# Substitutions in an antibody Fv against dodecin

The target is the bacterial flavin-binding protein dodecin: MPTYTVTIVNEHFTQSGEQESSDNIEAWKSAISSAIAIGADQVSHGSPFFGAEVIVTQGKQQLGRYVVSVGATSLKD

The starting antibody Fv, numbered sequentially along each chain: VH: EVQLVQSGAEVKKPGASVKVSCKASGYTFTGYNMHWVRQAPGQGLEWIGYIDPEKGEMTYRRKFQGRVTMTADTSTSTVYMELSSLRSEDTAVYYCARALLARASRSPFDYWGQGTLVTVSS VL: DVQVTQSPSSLSASVGDRVTITCRSSQSLLDGDGKNLLSWYLHKPGKAPQLLIYEASTRASGVPDRFSGSGSGTDFTLTISSLQPEDFATYYCQQVLTIASTFGQGTKVEIK

Folding the sequences together gives this model.
Amino acid sequence: MPTYTVTIVNEHFTQSGEQESSDNIEAWKSAISSAIAIGADQVSHGSPFFGAEVIVTQGKQQLGRYVVSVGATSLKD
Amino acid sequence: EVQLVQSGAEVKKPGASVKVSCKASGYTFTGYNMHWVRQAPGQGLEWIGYIDPEKGEMTYRRKFQGRVTMTADTSTSTVYMELSSLRSEDTAVYYCARALLARASRSPFDYWGQGTLVTVSS
Amino acid sequence: DVQVTQSPSSLSASVGDRVTITCRSSQSLLDGDGKNLLSWYLHKPGKAPQLLIYEASTRASGVPDRFSGSGSGTDFTLTISSLQPEDFATYYCQQVLTIASTFGQGTKVEIK
């Protein structure tokens, strides 16, 4: 199976790791799911917002970039 | 019974790299994240990052991105931290520290290595 | 990053004294499970740091009863009920709520 490098980064930290996925679609699904999981964990602890850039690379080729955002904001009414 | 034994002191010139090892024993190596923390002379403790030895996943404080690399060798139960492009402000004692909580990205540290002094001087 | 600030920076005390150190966080450390994710460490020169308290009030294994932690949200306290000769050291608080954790600047406890 092809190997992909997933990087999740914002102003506080950078996280990277390798994963094997059957194709580009599965690699993206996994990468985005990981960033959403991080965001859900962070937002549940007080901040109304988490944002990070998700970068997927195969070998030397960058397949693209996503921004993942998770938010929960009180409606004052 | 849990032990973290680090490599010995290093003296480096600015611009060089240093690689510090941390050999773990007495527990399931892949069950816990390994953190690195440093203390510069006269300063407090500064978290650098961690590695998940099961997944091979690394997480670094943003200021160290591009200069720090963490690796794990499960066959020897050893974690390495390499810091490149050394500057005088990188002079510090570097500690490895095991996460208390298994499989957790957020945890205090219950076992620490003895520390490795890295001195960067011209 | 979440900031944690300790008070005082240093203190002098005698054996047998009650010692209180505070840690204040720039944001609440209460997590979704109702745990306050603040830890306390003891650090002596030439030795590795030692975990004393985690989750604000839980003593780590092997830590004597004279060490206790309290507080919630943004304000936390480490108390040593009767200071012993082996307790002079620098004490650090640490928030572990966020992935990039942070330590307080430290409090040096000296024996008179």
């Amino acid at each position: 199976m092809p190997t992909y490098t997933v990087t999740i980064v914002n102003e506080h930290f950078t996280q990277s790791g390798e994963q094997e996925s059957s194709d580009n679609i599965e690699a993206w699904k996994s990468a985005i799911s990981s960033a959403i999981a991080i965001g859900a964990d962070q937002v549940s602890h007080g901040s109304p917002f988490f944002g990070a850039e998700v970068i997927v690379t195969q070998g030397k080729q960058q397949l693209g970039r996503y921004v993942v955002s998770v938010g929960a904001t009180s409606l004052k009414d | 019974e849990v032990q973290l034994v680090q490599s010995g002191a290093e003296v480096k010139k600015p611009g060089a790299s240093v690689k510090v090892s941390c050999k773990a024993s007495g527990y399931t190596f892949t069950g816990y994240n390994m953190h690195w923390v440093r203390q510069a002379p006269g300063q407090g403790l500064e978290w650098i990052g961690y590695i998940d030895p099961e997944k091979g996943e690394m997480t670094y404080r943003r200021k160290f991105q591009g200069r720090v690399t963490m690796t794990a060798d499960t066959s020897t139960s050893t974690v390495y931290m390499e810091l490149s492009s050394l500057r005088s402000e990188d002079t510090a004692v570097y500690y490895c520290a095991r996460a208390l909580l298994a499989r957790a990205s957020r945890s205090p540290f219950d076992y620490w290595g003895q520390g490795t002094l890295v001195t960067v001087s011209s | 990053d979440v900031q944690v600030t300790q008070s005082p920076s240093s203190l002098s005390a005698s054996v047998g004294d009650r010692v209180t150190i505070t840690c204040r966080s720039s944001q609440s450390l209460l997590d979704g499970d109702g745990k306050n994710l603040l830890s306390w460490y003891l650090h002596k020169p030439g030795k590795a740091p030692q975990l004393l308290i985690y989750e604000a009030s839980t003593r780590a294994s092997g830590v004597p009863d004279r060490f206790s932690g309290s507080g919630s949200g943004t304000d936390f306290t480490l108390t040593i009920s009767s200071l012993q000769p082996e307790d002079f050291a620098t004490y650090y608080c640490q928030q572990v709520l966020t992935i990039a954790s942070t330590f307080g600047q430290g409090t040096k406890v000296e024996i008179k």

Every structure and every change in binding described here comes from computation, not from measurement.

1. What happens when heavy-chain R106K is combined with light-chain D31N? In the starting design, the first parent, heavy-chain Arg106 forms a salt bridge with target Asp41, and both it and light-chain Asp31 rest against target His45. Result: The pair is expected to hurt binding badly, and the parent stays. The variant cannot be placed reliably on the target, so its contacts are unknown. Both substitutions look conservative, but one shortens a side chain and the other removes a charge, and either could be responsible.

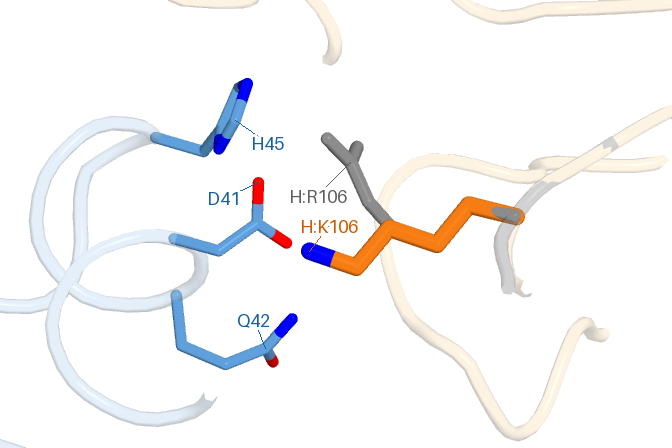
Heavy-chain R106K is overlaid on the parent's pose, with the old side chain gray, the new one orange, and target Asp41, Gln42 and His45 blue. The close-ups each come from a single predicted structure, whose polar contacts are dashed; the description keeps to bonds found in a majority of the models.

2. How does heavy-chain T59H fare on its own? Thr59, in CDR-H2, lies against target Phe13 and Gln15 and hydrogen-bonds to Gln15. Result: This substitution is expected to reduce affinity sharply and is dropped. No dependable binding pose emerges. Threonine's short side chain probably fits closely against this target strand, where a histidine ring may be too bulky to reproduce the hydrogen bond.

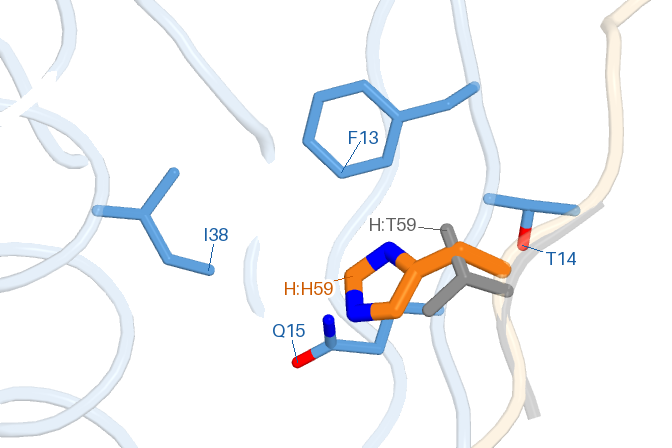
Heavy-chain T59H is laid onto the parent's pose beside target Phe13, Thr14, Gln15 and Ile38.

3. What do two glutamines, heavy-chain R106Q and light-chain L97Q, do to binding? Heavy-chain Arg106 pairs with target Asp41, and both old side chains contact target His45. Result: The design is expected to enhance affinity and becomes the parent. Heavy-chain Gln106 only grazes target Asp41, Gln42 and His45, while light-chain Gln97 hydrogen-bonds to the His45 backbone. Light-chain Gly32 also gains a backbone hydrogen bond with target Ser44, and light-chain Leu37 now meets His45. The salt bridge is evidently dispensable here, perhaps because the light chain sits more snugly, though neither substitution can be credited alone.

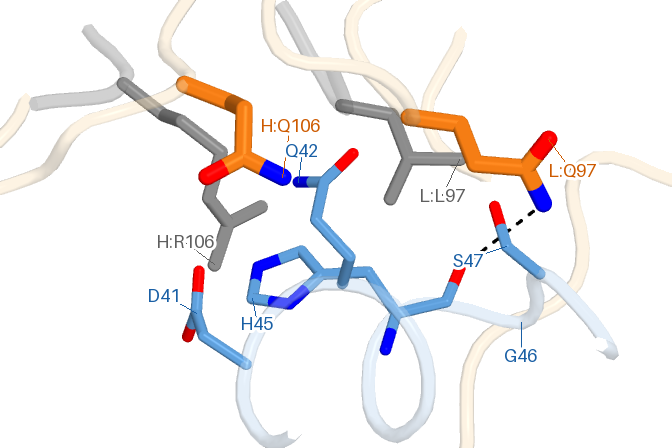
Heavy-chain R106Q and light-chain L97Q appear with target Asp41, Gln42, His45, Gly46 and Ser47.

4. What follows from heavy-chain Y50I/E57A? Both CDR-H2 residues make only faint contact, Tyr50 with target Gln15 and Glu57 with target Gln15, Ser16 and Gly17. Result: Together they are expected to hurt a great deal, so neither is kept. The prediction settles on no trustworthy pose. Tyr50 may support the antibody's own loops despite its slight target contact, but its loss cannot be separated from that of Glu57.

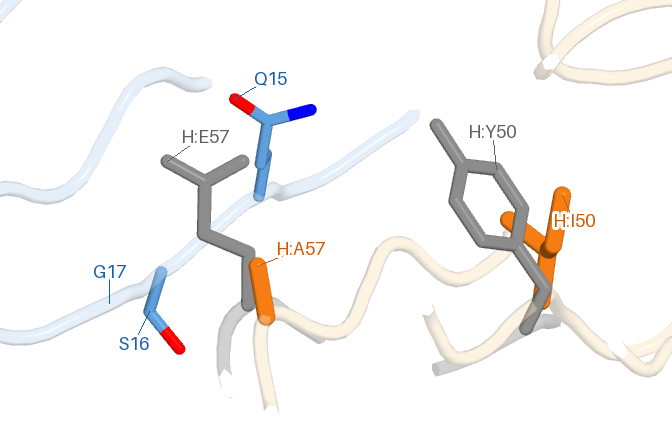
Heavy-chain Y50I/E57A is shown near target Gln15, Ser16 and Gly17.

5. How does heavy-chain T59H behave in the current parent? Thr59 still touches target Phe13 and keeps its contact and hydrogen bond with target Gln15. Result: Once again histidine is expected to reduce affinity greatly, and threonine stays. There is again no reliable pose. The same outcome in two backgrounds suggests a local problem of fit at position 59.

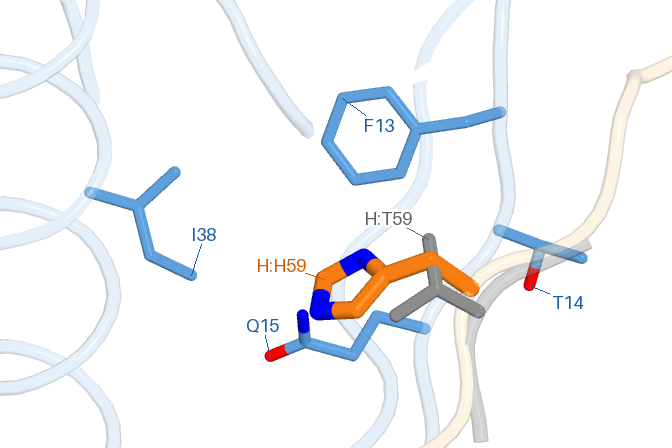
Target Phe13, Thr14, Gln15 and Ile38 are drawn with heavy-chain T59H, superimposed on the parent's pose.

6. What is the effect of heavy-chain E57Q/Q106L? Glu57 skims the target from Gln15 to Gly17, and Gln106 lightly brushes target Asp41, Gln42 and His45. Result: Affinity is expected to stay about the same, and the parent is retained. Gln57 presses against target Gln15 and hydrogen-bonds to it, while Leu106 leans on target His45. These closer contacts bring no clear predicted benefit, so contacts alone do not explain the outcome.

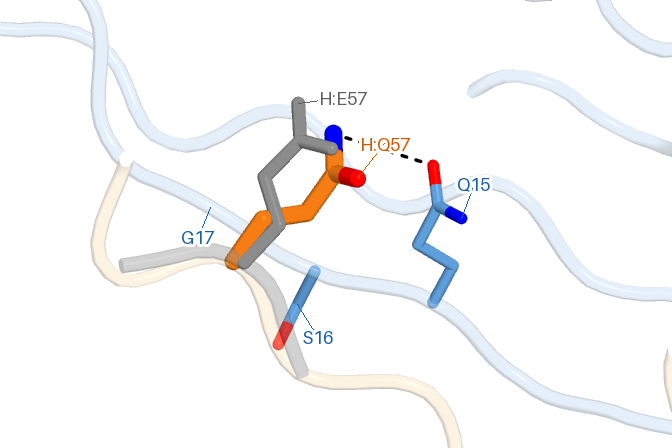
Heavy-chain E57Q sits beside target Gln15, Ser16 and Gly17.

7. What does light-chain L30V do? Leu30, in CDR-L1, has only glancing contact with target His45 and Gly46. Result: The substitution is expected to be roughly neutral and is not carried forward. Val30 grazes the same residues. This position probably lies at the rim of the interface, where trimming a hydrophobic side chain matters little.

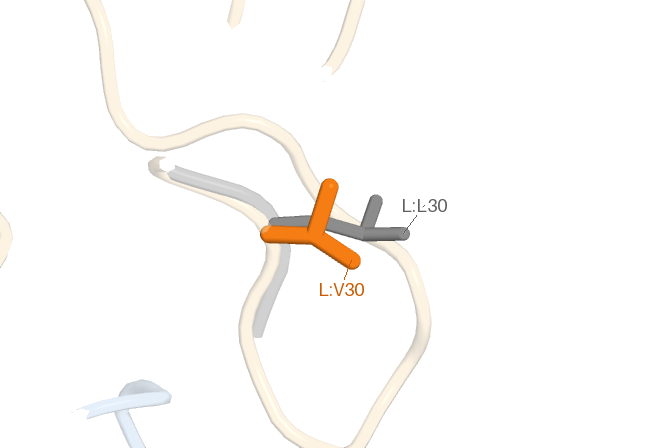
Light-chain L30V is shown with no target residue near enough to draw.

8. How does the design respond to heavy-chain E57H with light-chain A100L? Heavy-chain Glu57 just reaches target Gln15, Ser16 and Gly17, and light-chain Ala100, in CDR-L3, sits against target His12. Result: This combination is expected to hurt severely and is set aside. Without a credible pose, no new contacts can be described. Leucine might crowd His12 where alanine fits, or the new histidine might suit the target strand poorly.

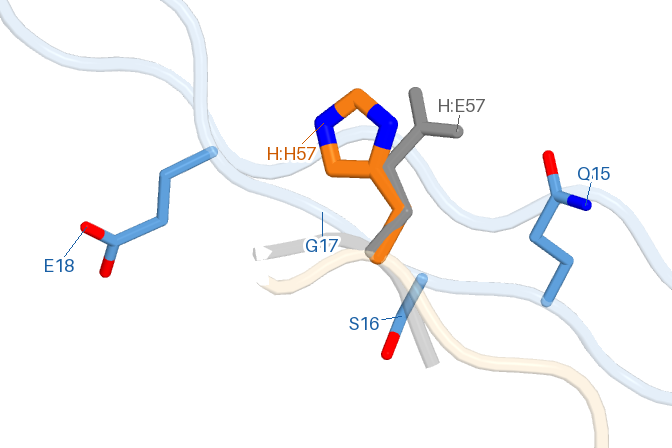
Heavy-chain E57H is overlaid on the parent's pose alongside target Gln15, Ser16, Gly17 and Glu18.

9. What comes of heavy-chain Y50P/T59G? Tyr50 brushes target Gln15, whereas Thr59 hydrogen-bonds to that residue and lies against both it and target Phe13. Result: The substitutions are expected to reduce affinity steeply, leaving the parent in place. How this variant would dock is uncertain. Proline restricts the backbone and removes an amide hydrogen, while glycine adds flexibility and gives up threonine's side-chain contacts, so either could unsettle CDR-H2.

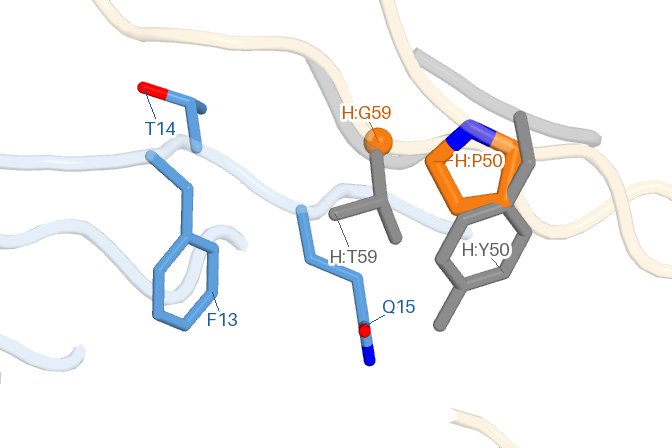
Heavy-chain Y50P/T59G appears with target Phe13, Thr14 and Gln15.

10. What happens with heavy-chain E57I alone? The charged Glu57 makes only marginal contact with target Gln15, Ser16 and Gly17. Result: Isoleucine is expected to help, and this design is the new parent. Ile57 settles against target Gln15, and farther away heavy-chain Gln106 gains a hydrogen bond to target Gln42. A branched hydrophobic side chain plausibly covers the nonpolar stem of Gln15 without the cost of drawing a charge out of water.

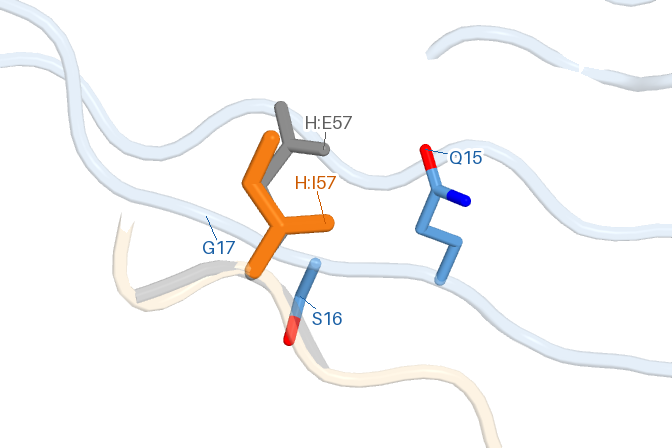
Heavy-chain E57I is drawn next to target Gln15, Ser16 and Gly17.

11. How do heavy-chain A104S and light-chain I99L affect binding? Heavy-chain Ala104 has no consistent target contact. Light-chain Ile99 touches target Phe13 and Gln42, and its backbone hydrogen-bonds to Gln42. Result: The pair is expected to reduce affinity and is discarded. Heavy-chain Ser104 likewise finds no steady partner, while light-chain Leu99 keeps Phe13 but exchanges Gln42 for target Ile38. Hydrogen bonds from heavy-chain Ser105 to target Asp41 and from heavy-chain Gln106 to target Gln42 also disappear. Leucine's different branching may disturb the fit along this target helix, although the serine could contribute.

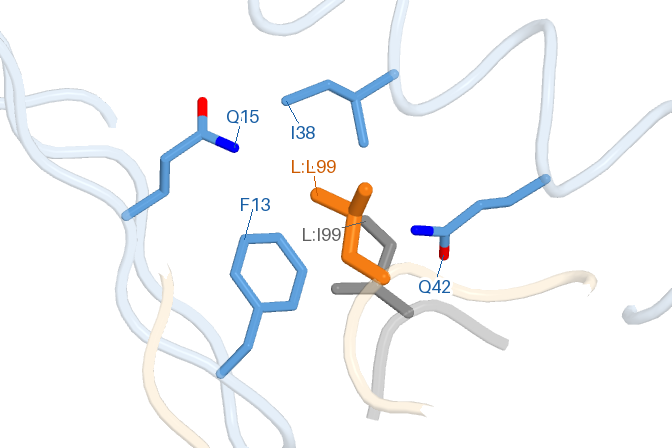
Light-chain I99L is shown among target Phe13, Gln15, Ile38 and Gln42.

12. What about heavy-chain I57F together with light-chain D31N? Heavy-chain Ile57 rests on target Gln15, and light-chain Asp31 on target His45. Result: These substitutions are expected to hurt markedly, so the parent stands. Heavy-chain Phe57 spreads across target Gln15, Ser16 and Gly17, and light-chain Asn31 still meets His45, so the contacts do not account for the large drop. D31N also appears in design 1, which hints that the negative charge matters, but neither design isolates it.

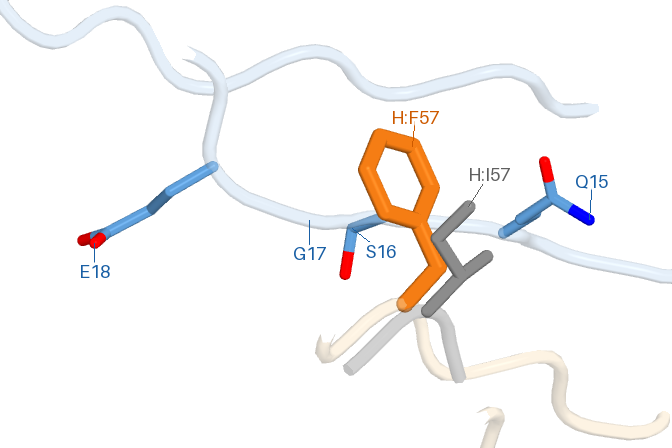
Heavy-chain I57F lies alongside target Gln15, Ser16, Gly17 and Glu18.

13. What does light-chain I99Q do by itself? Ile99 contacts target Phe13 and Gln42, with a hydrogen bond from its backbone to the latter. Result: Glutamine is expected to reduce affinity drastically, and isoleucine is kept. Like leucine, Gln99 touches target Phe13 and Ile38, and heavy-chain Ser105 and Gln106 again lose their bonds to target Asp41 and Gln42. Light-chain Gln27 and Gln97 gain hydrogen bonds to target Ser47, and light-chain Thr98 meets Gln42, apparently without compensating. Since polar and nonpolar replacements show similar losses, isoleucine's shape probably matters as well as its hydrophobicity.

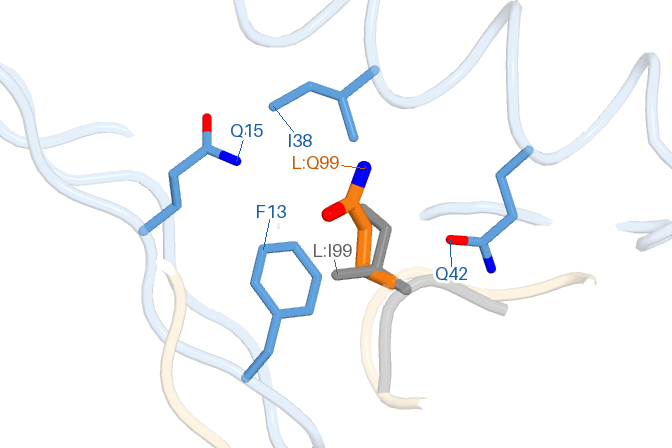
Target Phe13, Gln15, Ile38 and Gln42 are shown around light-chain I99Q.

14. How does heavy-chain M58E fare with light-chain D31T? Heavy-chain Met58 shares a backbone hydrogen bond with target Ser16, and light-chain Asp31 contacts target His45. Result: The combination is expected to hurt and is not adopted. Both new residues preserve those contacts, but the hydrogen bonds from heavy-chain Ser105 to target Asp41 and from the light-chain Ile99 backbone to target Gln42 are lost. Either charge change might shift the antibody against the helix.

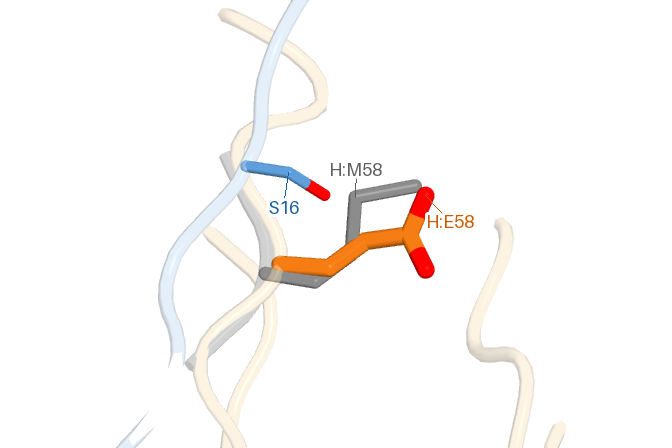
Heavy-chain M58E is pictured with target Ser16.

15. What happens when heavy-chain M58L accompanies light-chain G32W? Both old residues make backbone-to-backbone hydrogen bonds, heavy-chain Met58 with target Ser16 and light-chain Gly32 with target Ser44. Result: This pair is expected to enhance affinity, and both substitutions are kept. The backbone bonds survive, and light-chain Trp32 now lies against target Val43, Ser44 and Ala72. Its broad ring may bury a largely nonpolar patch that glycine cannot cover, though M58L could share the credit.

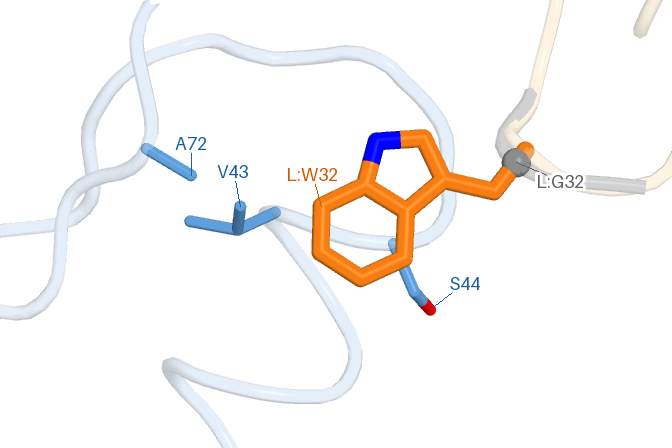
Light-chain G32W appears beside target Val43, Ser44 and Ala72.

Design 15 is the best overall, carrying heavy-chain E57I/M58L/R106Q and light-chain G32W/L97Q. Its interface is modelled with confidence, and it is predicted to be a large improvement on the start.

Its sequence is: VH: EVQLVQSGAEVKKPGASVKVSCKASGYTFTGYNMHWVRQAPGQGLEWIGYIDPEKGILTYRRKFQGRVTMTADTSTSTVYMELSSLRSEDTAVYYCARALLARASQSPFDYWGQGTLVTVSS VL: DVQVTQSPSSLSASVGDRVTITCRSSQSLLDWDGKNLLSWYLHKPGKAPQLLIYEASTRASGVPDRFSGSGSGTDFTLTISSLQPEDFATYYCQQVQTIASTFGQGTKVEIK

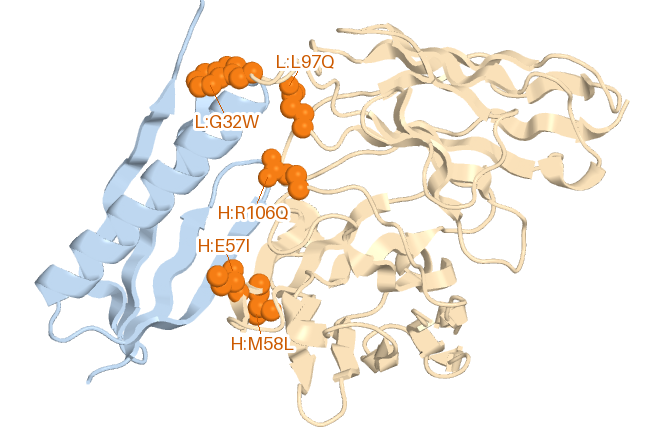
The whole final complex shows the target in pale blue and the antibody in pale orange, with side chains that differ from the start as orange spheres.

Along the target strand from Phe13 to Ser16, the predictions favor backbone pairing through heavy-chain Leu58 and Tyr60, a branched hydrophobic residue at heavy-chain 57, and the small, hydrogen-bonding heavy-chain Thr59. Target His12 is met by heavy-chain Arg62 and light-chain Asp1 and Ala100, none of them varied alone.

At the target helix, they favor light-chain Ile99 between target Phe13 and Gln42, with glutamines at heavy-chain 106 and light-chain 97 bonding to target Gln42 and the His45 backbone. Light-chain Asp31 and Leu37 against His45, and a large aromatic residue at light-chain 32, complete this surface, though the support for the glutamines, aspartate and tryptophan comes from paired substitutions.

The clearest things to avoid are histidine at heavy-chain 59 and glutamine at light-chain 99. Replacing heavy-chain Tyr50 or light-chain Asp31, enlarging light-chain Ala100, and placing a ring at heavy-chain 57 also accompany predicted losses, but each is seen only alongside another substitution.